# Reshaping a nanobody against a bacterial EVE domain protein

The starting design is a 112-residue nanobody that sits against loops and short helical stretches of its target, a bacterial EVE domain-containing protein. All structures and binding verdicts here come from computation, not measurement.

Target sequence: MRAYIFQSMPDRFDLSVKLSPQSADAWYATRYRTKMNPGDIVFFWMGGDPKFRGLYGWGTIQSLPYFKKEWNAWAVDIKYDVKFANHIRYEVLLKDHILREMLIFRVKIGTNFLLDDKQLKSLIGLISNMNQTIPNIYQNGN

Starting nanobody: EVQLVESGGGLVQAGGSLRLSCVASGITYLSFYMAWYRQPPGNERDWVATIEGDRTGYADSVKGRFTVSRDNAKNTLYLQMNSLEPEDTATYYCWDDDREIWGQGTLVTVSS

Folding the sequences together gives this model.
């Protein structure tokens, strides 16, 4: 099982409004098409203005990547599972020595960002320490 | 069978310009996500620029000096490098994300 950050921009898709638990959506799968699988975890990031920049919740990949004719691009289906009560500001993530090395802080463009195992563990720990809901698979200490 | 071939590297004085090309062979299209990386002598490969559909992004160290572009009809990715500095000296690599392949690289040397 792998985990990703999916990034949106507020002027194209405002996560503060559009992230609704139990709802579904399609997202661009511009990278990692041979790696994404149903059940993989996605953390949703809103980029752009520092005031709004950070993580807003998480969800689950529901499909293999497929070519979406309407977009002339590859997509995956997503179920939104959790919206955080307050978004996690990017500054909080930068204070963590492991999370500050996430690709989203180094590559200034893209929709899909793969998390490595250390980054995923650190992110889950940070979310849990902020009393936010984490995926059930991690609630037993893994 | 599928290959990426970079060209356009060479020796240039500081302040000069070069245009790198990456030609894909054995395929009919470039990936939606294409990127340039570089490896300075004795160092790891660093991200330089990405083109993702109609969007582009750049490393801070090349801001305003480098431009990535593509010509899908020619299956070619470009990197225009202006105002070159000695710190830009590296082997430059093209990356095709869907195929997860690198080119063989083209050496850029910037003399002071």

Numbering runs sequentially along each chain, not by an antibody scheme. The site is rich in positive charge: binder Asp97, Asp98 and Glu100 in CDR3 form salt bridges with target Arg31, Arg33 and Lys35 respectively, while framework Asp60 pairs with target Lys108. The binder's CDR1 rests on target Thr30 and Arg31, and its CDR2 and framework Trp47 lie along the target stretch from Arg106 to Gly110. Every swap is in the binder.

## 1. p.Tyr33Pro and p.Asp97Ser

Problem: Do p.Tyr33Pro and p.Asp97Ser give tighter, looser or the same binding?

Solution: Far looser, by prediction. Binder Tyr33 in CDR1 and Asp97 both press against target Arg31, adding a hydrogen bond and a salt bridge respectively. Removing both ring and charge probably releases that arginine. The starting design remains the running best.

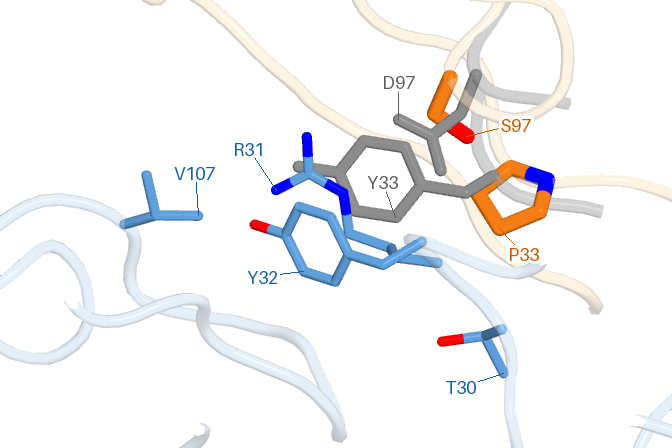
The p.Tyr33Pro and p.Asp97Ser swaps overlaid on the earlier pose, with old side chains gray, new ones orange, and target residues including Arg31 blue. Throughout, dashed lines are the polar contacts of just the one model drawn; the discussion ignores those that don't recur across predictions.

## 2. p.Tyr33Arg and p.Gly57Tyr

Problem: Which way, if any, does binding move with p.Tyr33Arg and p.Gly57Tyr?

Solution: Sharply downward in the model. The new arginine may repel target Arg31, while tyrosine may crowd the spot where CDR2's Gly57 grazes target Ile109. The mutant has no reliable placement, so both explanations are inferences.

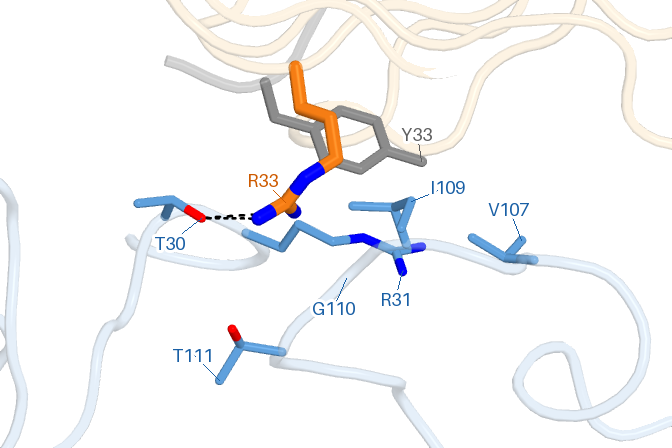
The p.Tyr33Arg swap with target Thr30, Arg31 and Ile109.

## 3. p.Phe32Gln and p.Tyr33Val

Problem: Would p.Phe32Gln and p.Tyr33Val leave binding unaffected?

Solution: No, predicted binding drops steeply. The binder's Phe32 and Tyr33 rings lie against target Thr30 and Arg31 respectively. A flexible amide and a short branched side chain probably cannot cover the same surface.

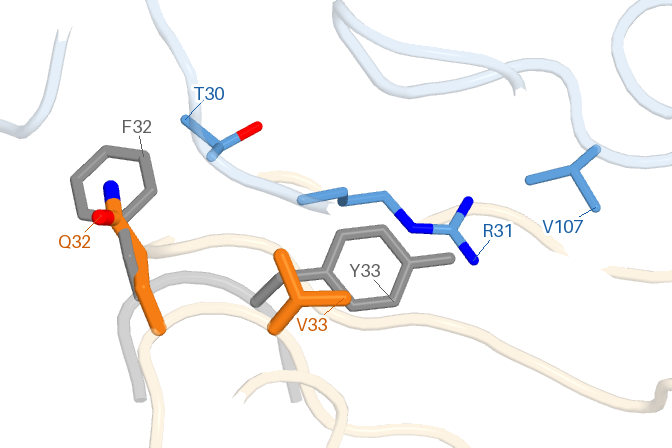
The p.Phe32Gln and p.Tyr33Val swaps beside target Thr30 and Arg31.

## 4. p.Gly57Ser and p.Asp98Pro

Problem: Are p.Gly57Ser and p.Asp98Pro likely to make the binder stickier?

Solution: No, it is predicted to be much less sticky. Proline cannot keep binder Asp98's salt bridge to target Arg33 and may distort CDR3. Serine adds a side chain near target Ile109, so either swap could be responsible.

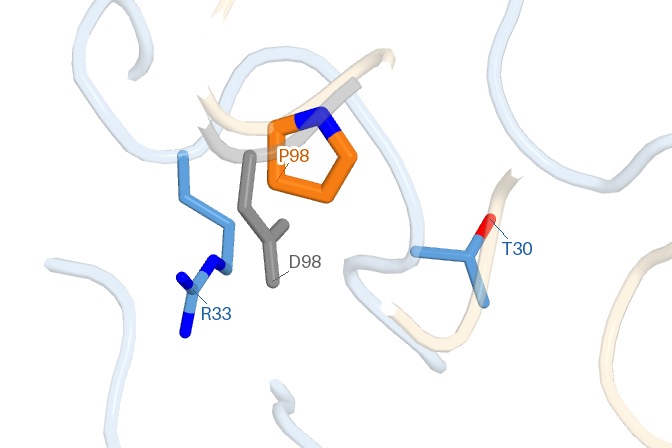
The p.Asp98Pro swap overlaid on the earlier pose, with target Thr30 and Arg33.

## 5. p.Phe32Leu and p.Glu52Tyr

Problem: After p.Phe32Leu and p.Glu52Tyr, does the nanobody bind more or less avidly?

Solution: Far less avidly, the prediction suggests. Both original residues touch target Thr30, and CDR2's Glu52 also hydrogen-bonds to it while resting on target Gly110. A bulky tyrosine may fit poorly there, and leucine offers less surface than phenylalanine.

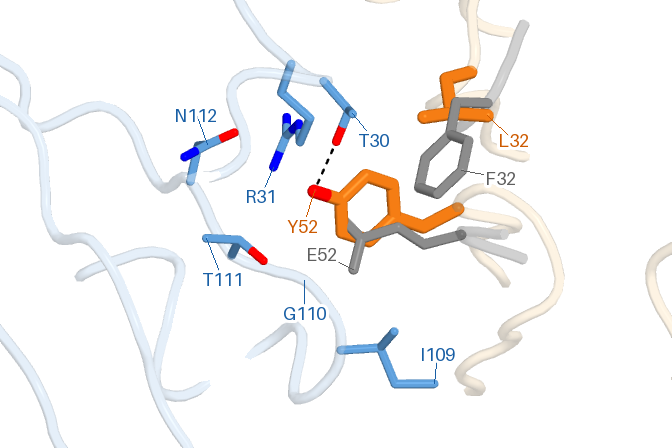
The p.Phe32Leu and p.Glu52Tyr swaps with target Thr30, Gly110 and Thr111.

## 6. p.Tyr33Ser and p.Glu52Pro

Problem: Do p.Tyr33Ser and p.Glu52Pro make the association less stable?

Solution: Yes, the modelled association is much less stable. Serine is probably too short to cover target Arg31 as tyrosine does, and proline cannot reproduce glutamate's hydrogen bond to target Thr30.

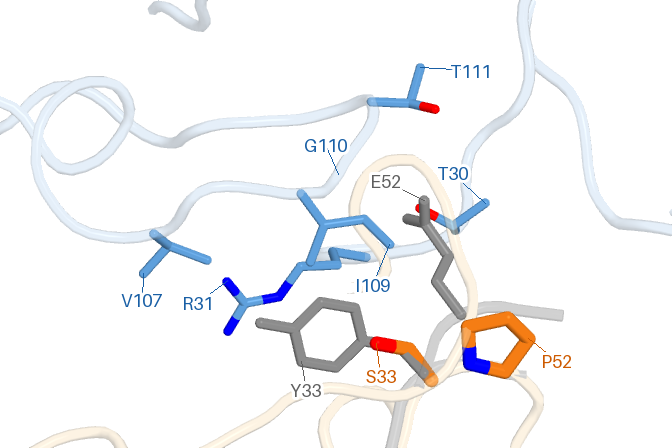
The p.Tyr33Ser and p.Glu52Pro swaps overlaid on the earlier pose, near target Thr30, Arg31 and Gly110.

## 7. p.Tyr58Met and p.Asp97Asn

Problem: What is the verdict on p.Tyr58Met with p.Asp97Asn: tighter, looser or the same?

Solution: Looser, as computed. Asparagine keeps binder Asp97's shape but lacks the charge that pairs with target Arg31. That is a plausible cause, since CDR2's Tyr58 only brushes target Lys108, but neither swap is tested alone.

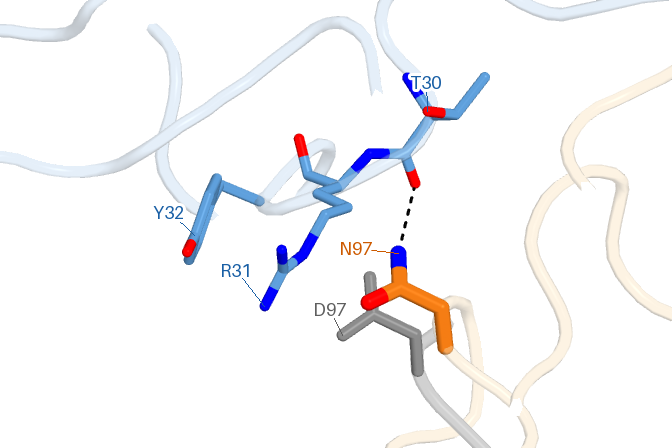
The p.Asp97Asn swap beside target Thr30, Arg31 and Tyr32.

## 8. p.Glu52Arg and p.Thr56Asn

Problem: In which direction, if any, do p.Glu52Arg and p.Thr56Asn shift binding?

Solution: Downward: predicted binding deteriorates greatly. Arginine brings extra length and the opposite charge to where binder Glu52 meets target Thr30 and Gly110, probably a poor match for this positive site. CDR2's Thr56 only skims target Ile109, though its swap could contribute.

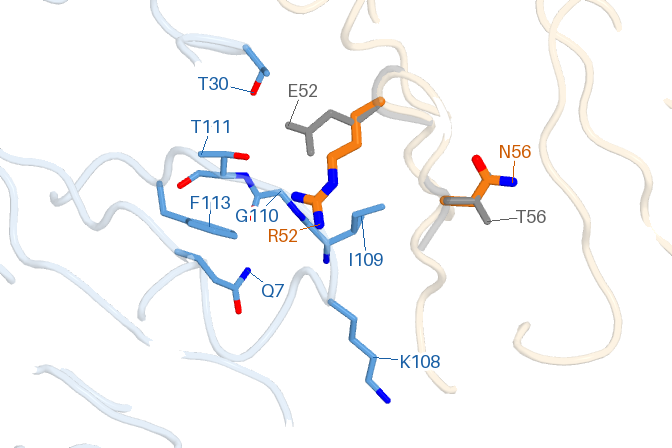
The p.Glu52Arg and p.Thr56Asn swaps overlaid on the earlier pose, with target Thr30, Ile109 and Gly110.

## 9. p.Tyr33Phe and p.Glu100Met

Problem: Is it true that p.Tyr33Phe and p.Glu100Met leave binding unchanged?

Solution: No, computed binding falls a long way. Phenylalanine keeps the ring but lacks the hydroxyl that can hydrogen-bond to target Arg31. Methionine cannot replace binder Glu100's salt bridge to target Lys35 and probably forfeits its hydrogen bond to target Thr34.

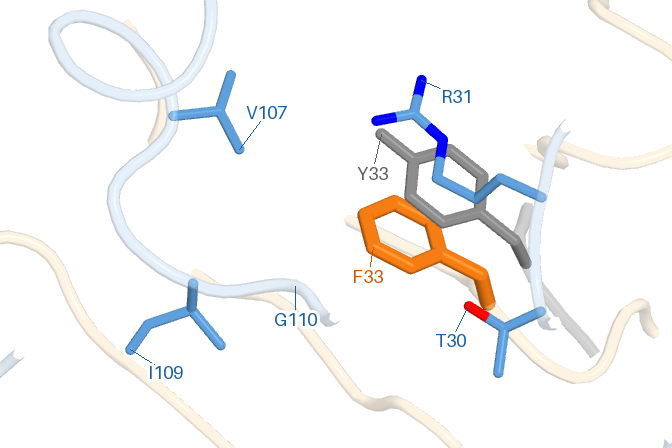
The p.Tyr33Phe swap with target Thr30, Arg31 and Val107.

## 10. p.Thr50Ser

Problem: Is p.Thr50Ser likely to make the binder stickier?

Solution: Yes, it is predicted to be stickier. Thr50 in CDR2 presses on target Ile109, whereas serine, a methyl group smaller, hardly reaches it. Less contact does not itself explain the gain, though the extra room may help the target loop settle. This mutant becomes the running best, and Ser50 carries forward.

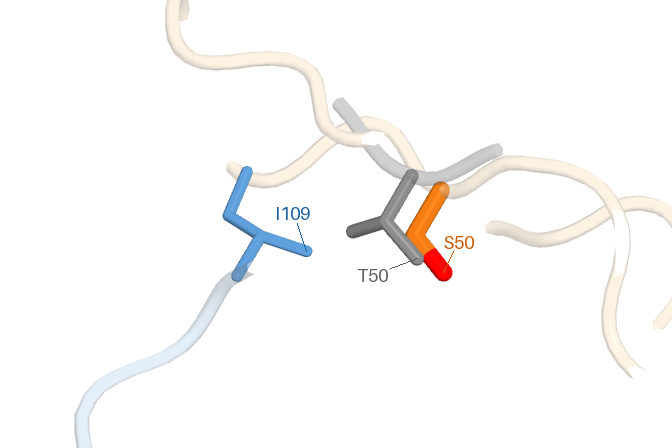
The p.Thr50Ser swap next to target Ile109.

## 11. p.Gly57Asp

Problem: After p.Gly57Asp, is binding more or less avid?

Solution: Much less avid, according to the model. Binder Gly57 lightly touches target Ile109. Although target Lys108 offers a positive charge nearby, there may be no room for aspartate, or CDR2 may need glycine's backbone freedom.

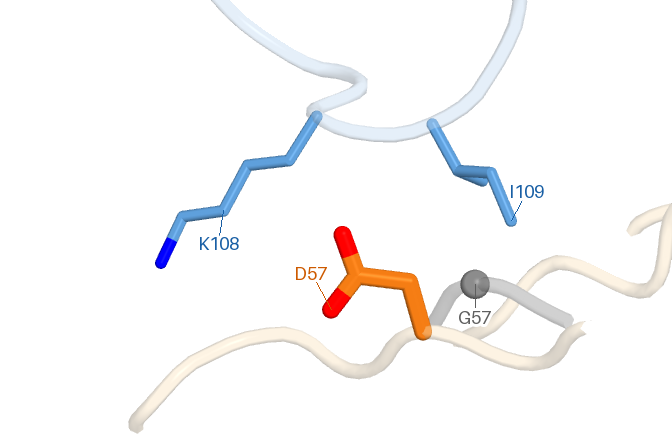
The p.Gly57Asp swap beside target Lys108 and Ile109.

## 12. p.Tyr33Phe

Problem: Does p.Tyr33Phe alone make the association less stable?

Solution: Yes, predicted stability falls. In the running best, Tyr33 lies against target Arg31 without its earlier hydrogen bond, and phenylalanine keeps that packing. Elsewhere, binder Asp97 loses a hydrogen bond to the backbone of target Tyr32, while binder Asp60 regains a salt bridge to target Lys108 that the running best lacks. The hydroxyl may therefore help indirectly, by positioning its neighbors.

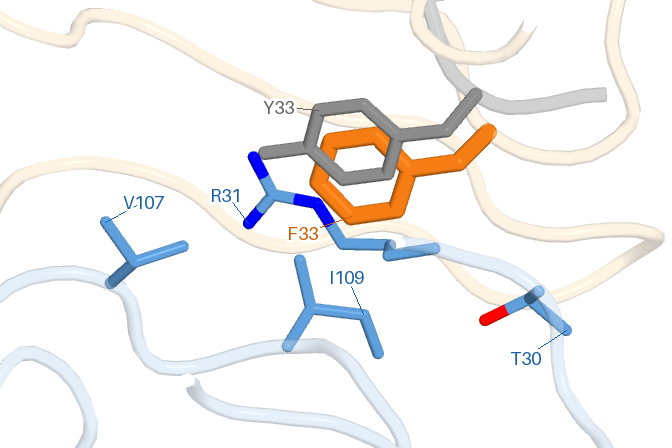
The p.Tyr33Phe swap with target Arg31, Val107 and Ile109.

## 13. p.Tyr33Val

Problem: Is binding tighter, looser or the same with p.Tyr33Val?

Solution: Far looser in the prediction. Valine removes the ring as well as the hydroxyl and costs more than phenylalanine does, suggesting that target Arg31 favors a broad, flat partner.

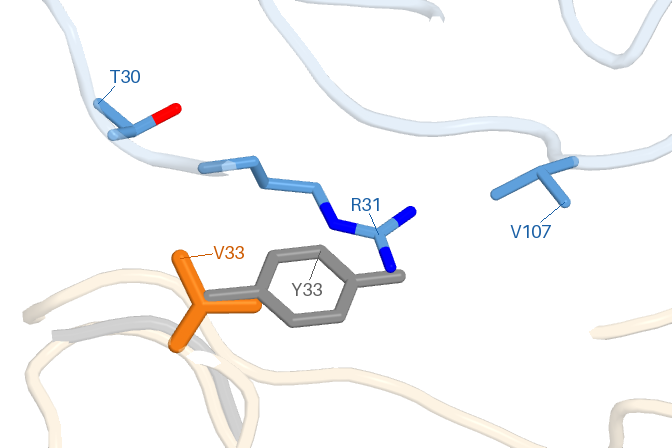
The p.Tyr33Val swap overlaid on the earlier pose, near target Thr30 and Arg31.

## 14. p.Tyr33Asn and p.Thr56Pro

Problem: Which way, if any, do p.Tyr33Asn and p.Thr56Pro move binding?

Solution: Steeply downward, as modelled. Asparagine can hydrogen-bond but offers target Arg31 no aromatic face. Proline may also bend CDR2 where it passes target Ile109.

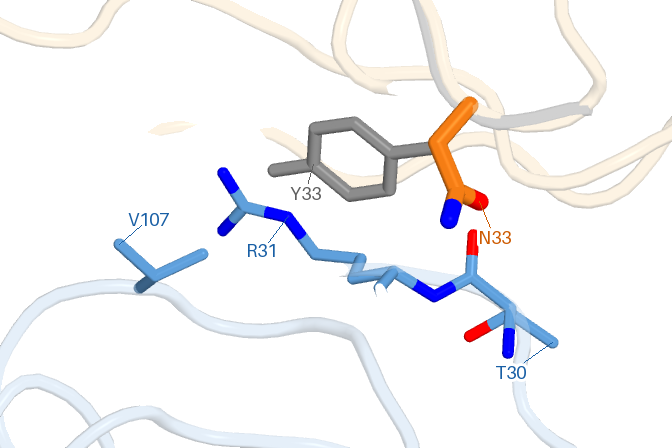
The p.Tyr33Asn swap overlaid on the earlier pose, with target Thr30, Arg31 and Val107.

## 15. p.Glu100Asp

Problem: Would p.Glu100Asp leave binding unaffected?

Solution: No, binding is expected to drop sharply. Binder Glu100 hydrogen-bonds to target Thr34 and pairs with target Lys35. Aspartate has the same charge but is one carbon shorter, so reach probably matters here.

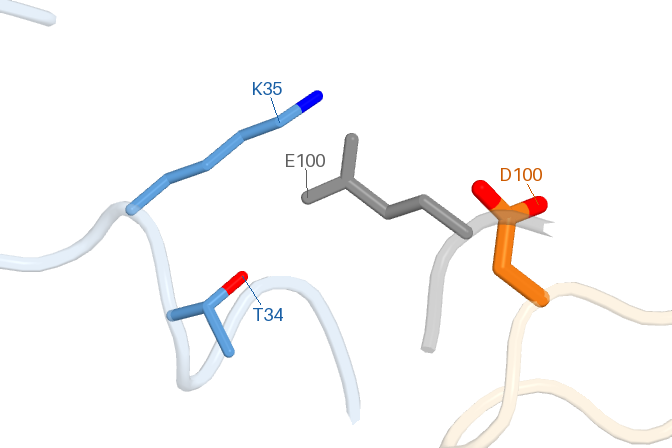
The p.Glu100Asp swap beside target Thr34 and Lys35.

## 16. p.Phe32Arg and p.Thr56Ser

Problem: Are p.Phe32Arg and p.Thr56Ser likely to make the binder stickier?

Solution: Yes, far stickier by prediction. Binder Arg32 keeps the contact with target Thr30 and also reaches target Tyr28, whose aromatic ring may suit arginine's flat, charged tip. Binder Ser56, like the threonine it replaces, only grazes target Ile109.

Elsewhere, binder Arg55 gains packing against target Met9 and a salt bridge to target Asp11, and binder Asp60 pairs with target Lys108 again. In exchange, binder Glu52 loses its hydrogen bond to target Thr30, binder Asp97 its hydrogen bond to the target Tyr32 backbone, and binder Glu100 its salt bridge to target Lys35. Neither swap can take sole credit, and both carry forward in the new running best.

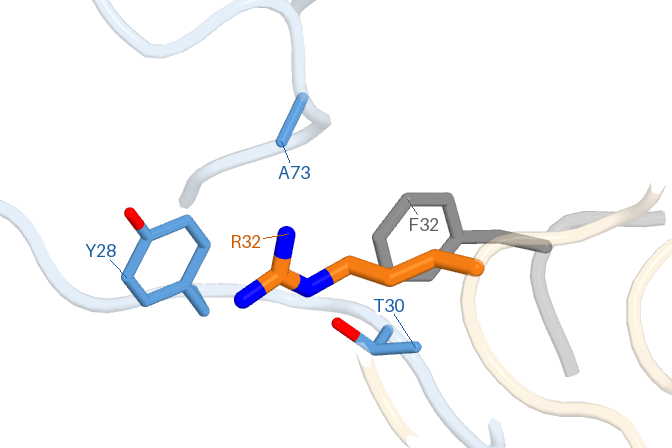
The p.Phe32Arg swap with target Tyr28, Thr30 and Ala73.

## 17. p.Gly57Val

Problem: After p.Gly57Val, does the nanobody bind more or less avidly?

Solution: Far less avidly, the model suggests. Valine might seem a good hydrophobic partner for target Ile109, which binder Gly57 only brushes. Yet it fares poorly, as aspartate does, pointing to crowding or backbone strain more than charge.

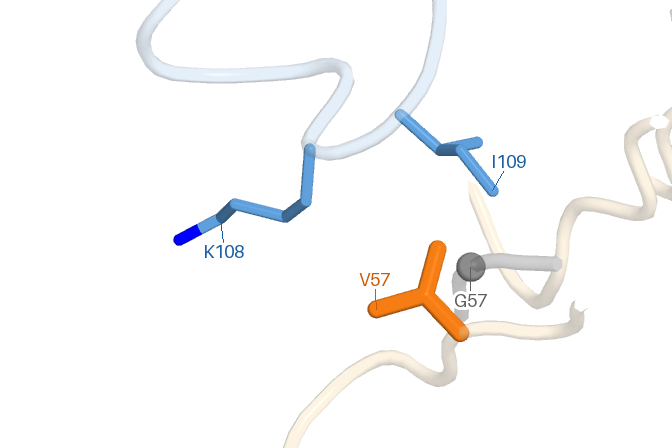
The p.Gly57Val swap beside target Lys108 and Ile109.

## What this target wants

The best design overall carries p.Phe32Arg, p.Thr50Ser and p.Thr56Ser. Its interface is confidently modelled, and its predicted binding is far better than the starting design's.

Final nanobody: EVQLVESGGGLVQAGGSLRLSCVASGITYLSRYMAWYRQPPGNERDWVASIEGDRSGYADSVKGRFTVSRDNAKNTLYLQMNSLEPEDTATYYCWDDDREIWGQGTLVTVSS

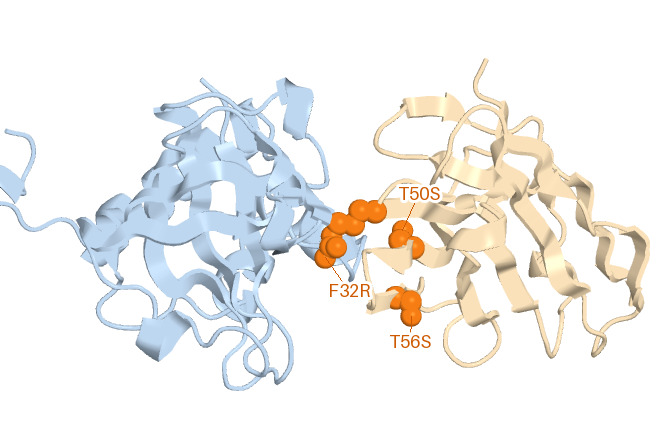
The final complex, with the target pale blue, the binder pale orange and side chains that differ from the start as orange spheres.

The predictions favor a binder that meets this positive surface with well-placed acids. Binder Asp54, Asp60, Asp97 and Asp98 pair with target Arg12, Lys108, Arg31 and Arg33 respectively. Binder Glu52 lies against target Thr30 and Gly110 and hydrogen-bonds to target Thr111. Glutamate is favored over aspartate at binder position 100, although its salt bridge is absent from the final model.

In CDR1, the predictions favor tyrosine at position 33 against target Arg31, and arginine at 32 against target Tyr28 and Thr30, the latter tested only alongside binder Ser56. Near target Ile109 they favor small binder residues: serine at 50 and glycine at 57. Binder Trp47 covers target Arg106, Val107 and Ile109, and binder Arg55 reaches target Met9 and Asp11 despite the like charge of target Arg12 nearby, but no mutant tests either position.

The clearest things to avoid, by these predictions, are replacing binder Tyr33, giving Gly57 a side chain and shortening Glu100. Removing the acids at binder positions 52, 97 or 98 also looks costly, though that evidence comes only from paired swaps.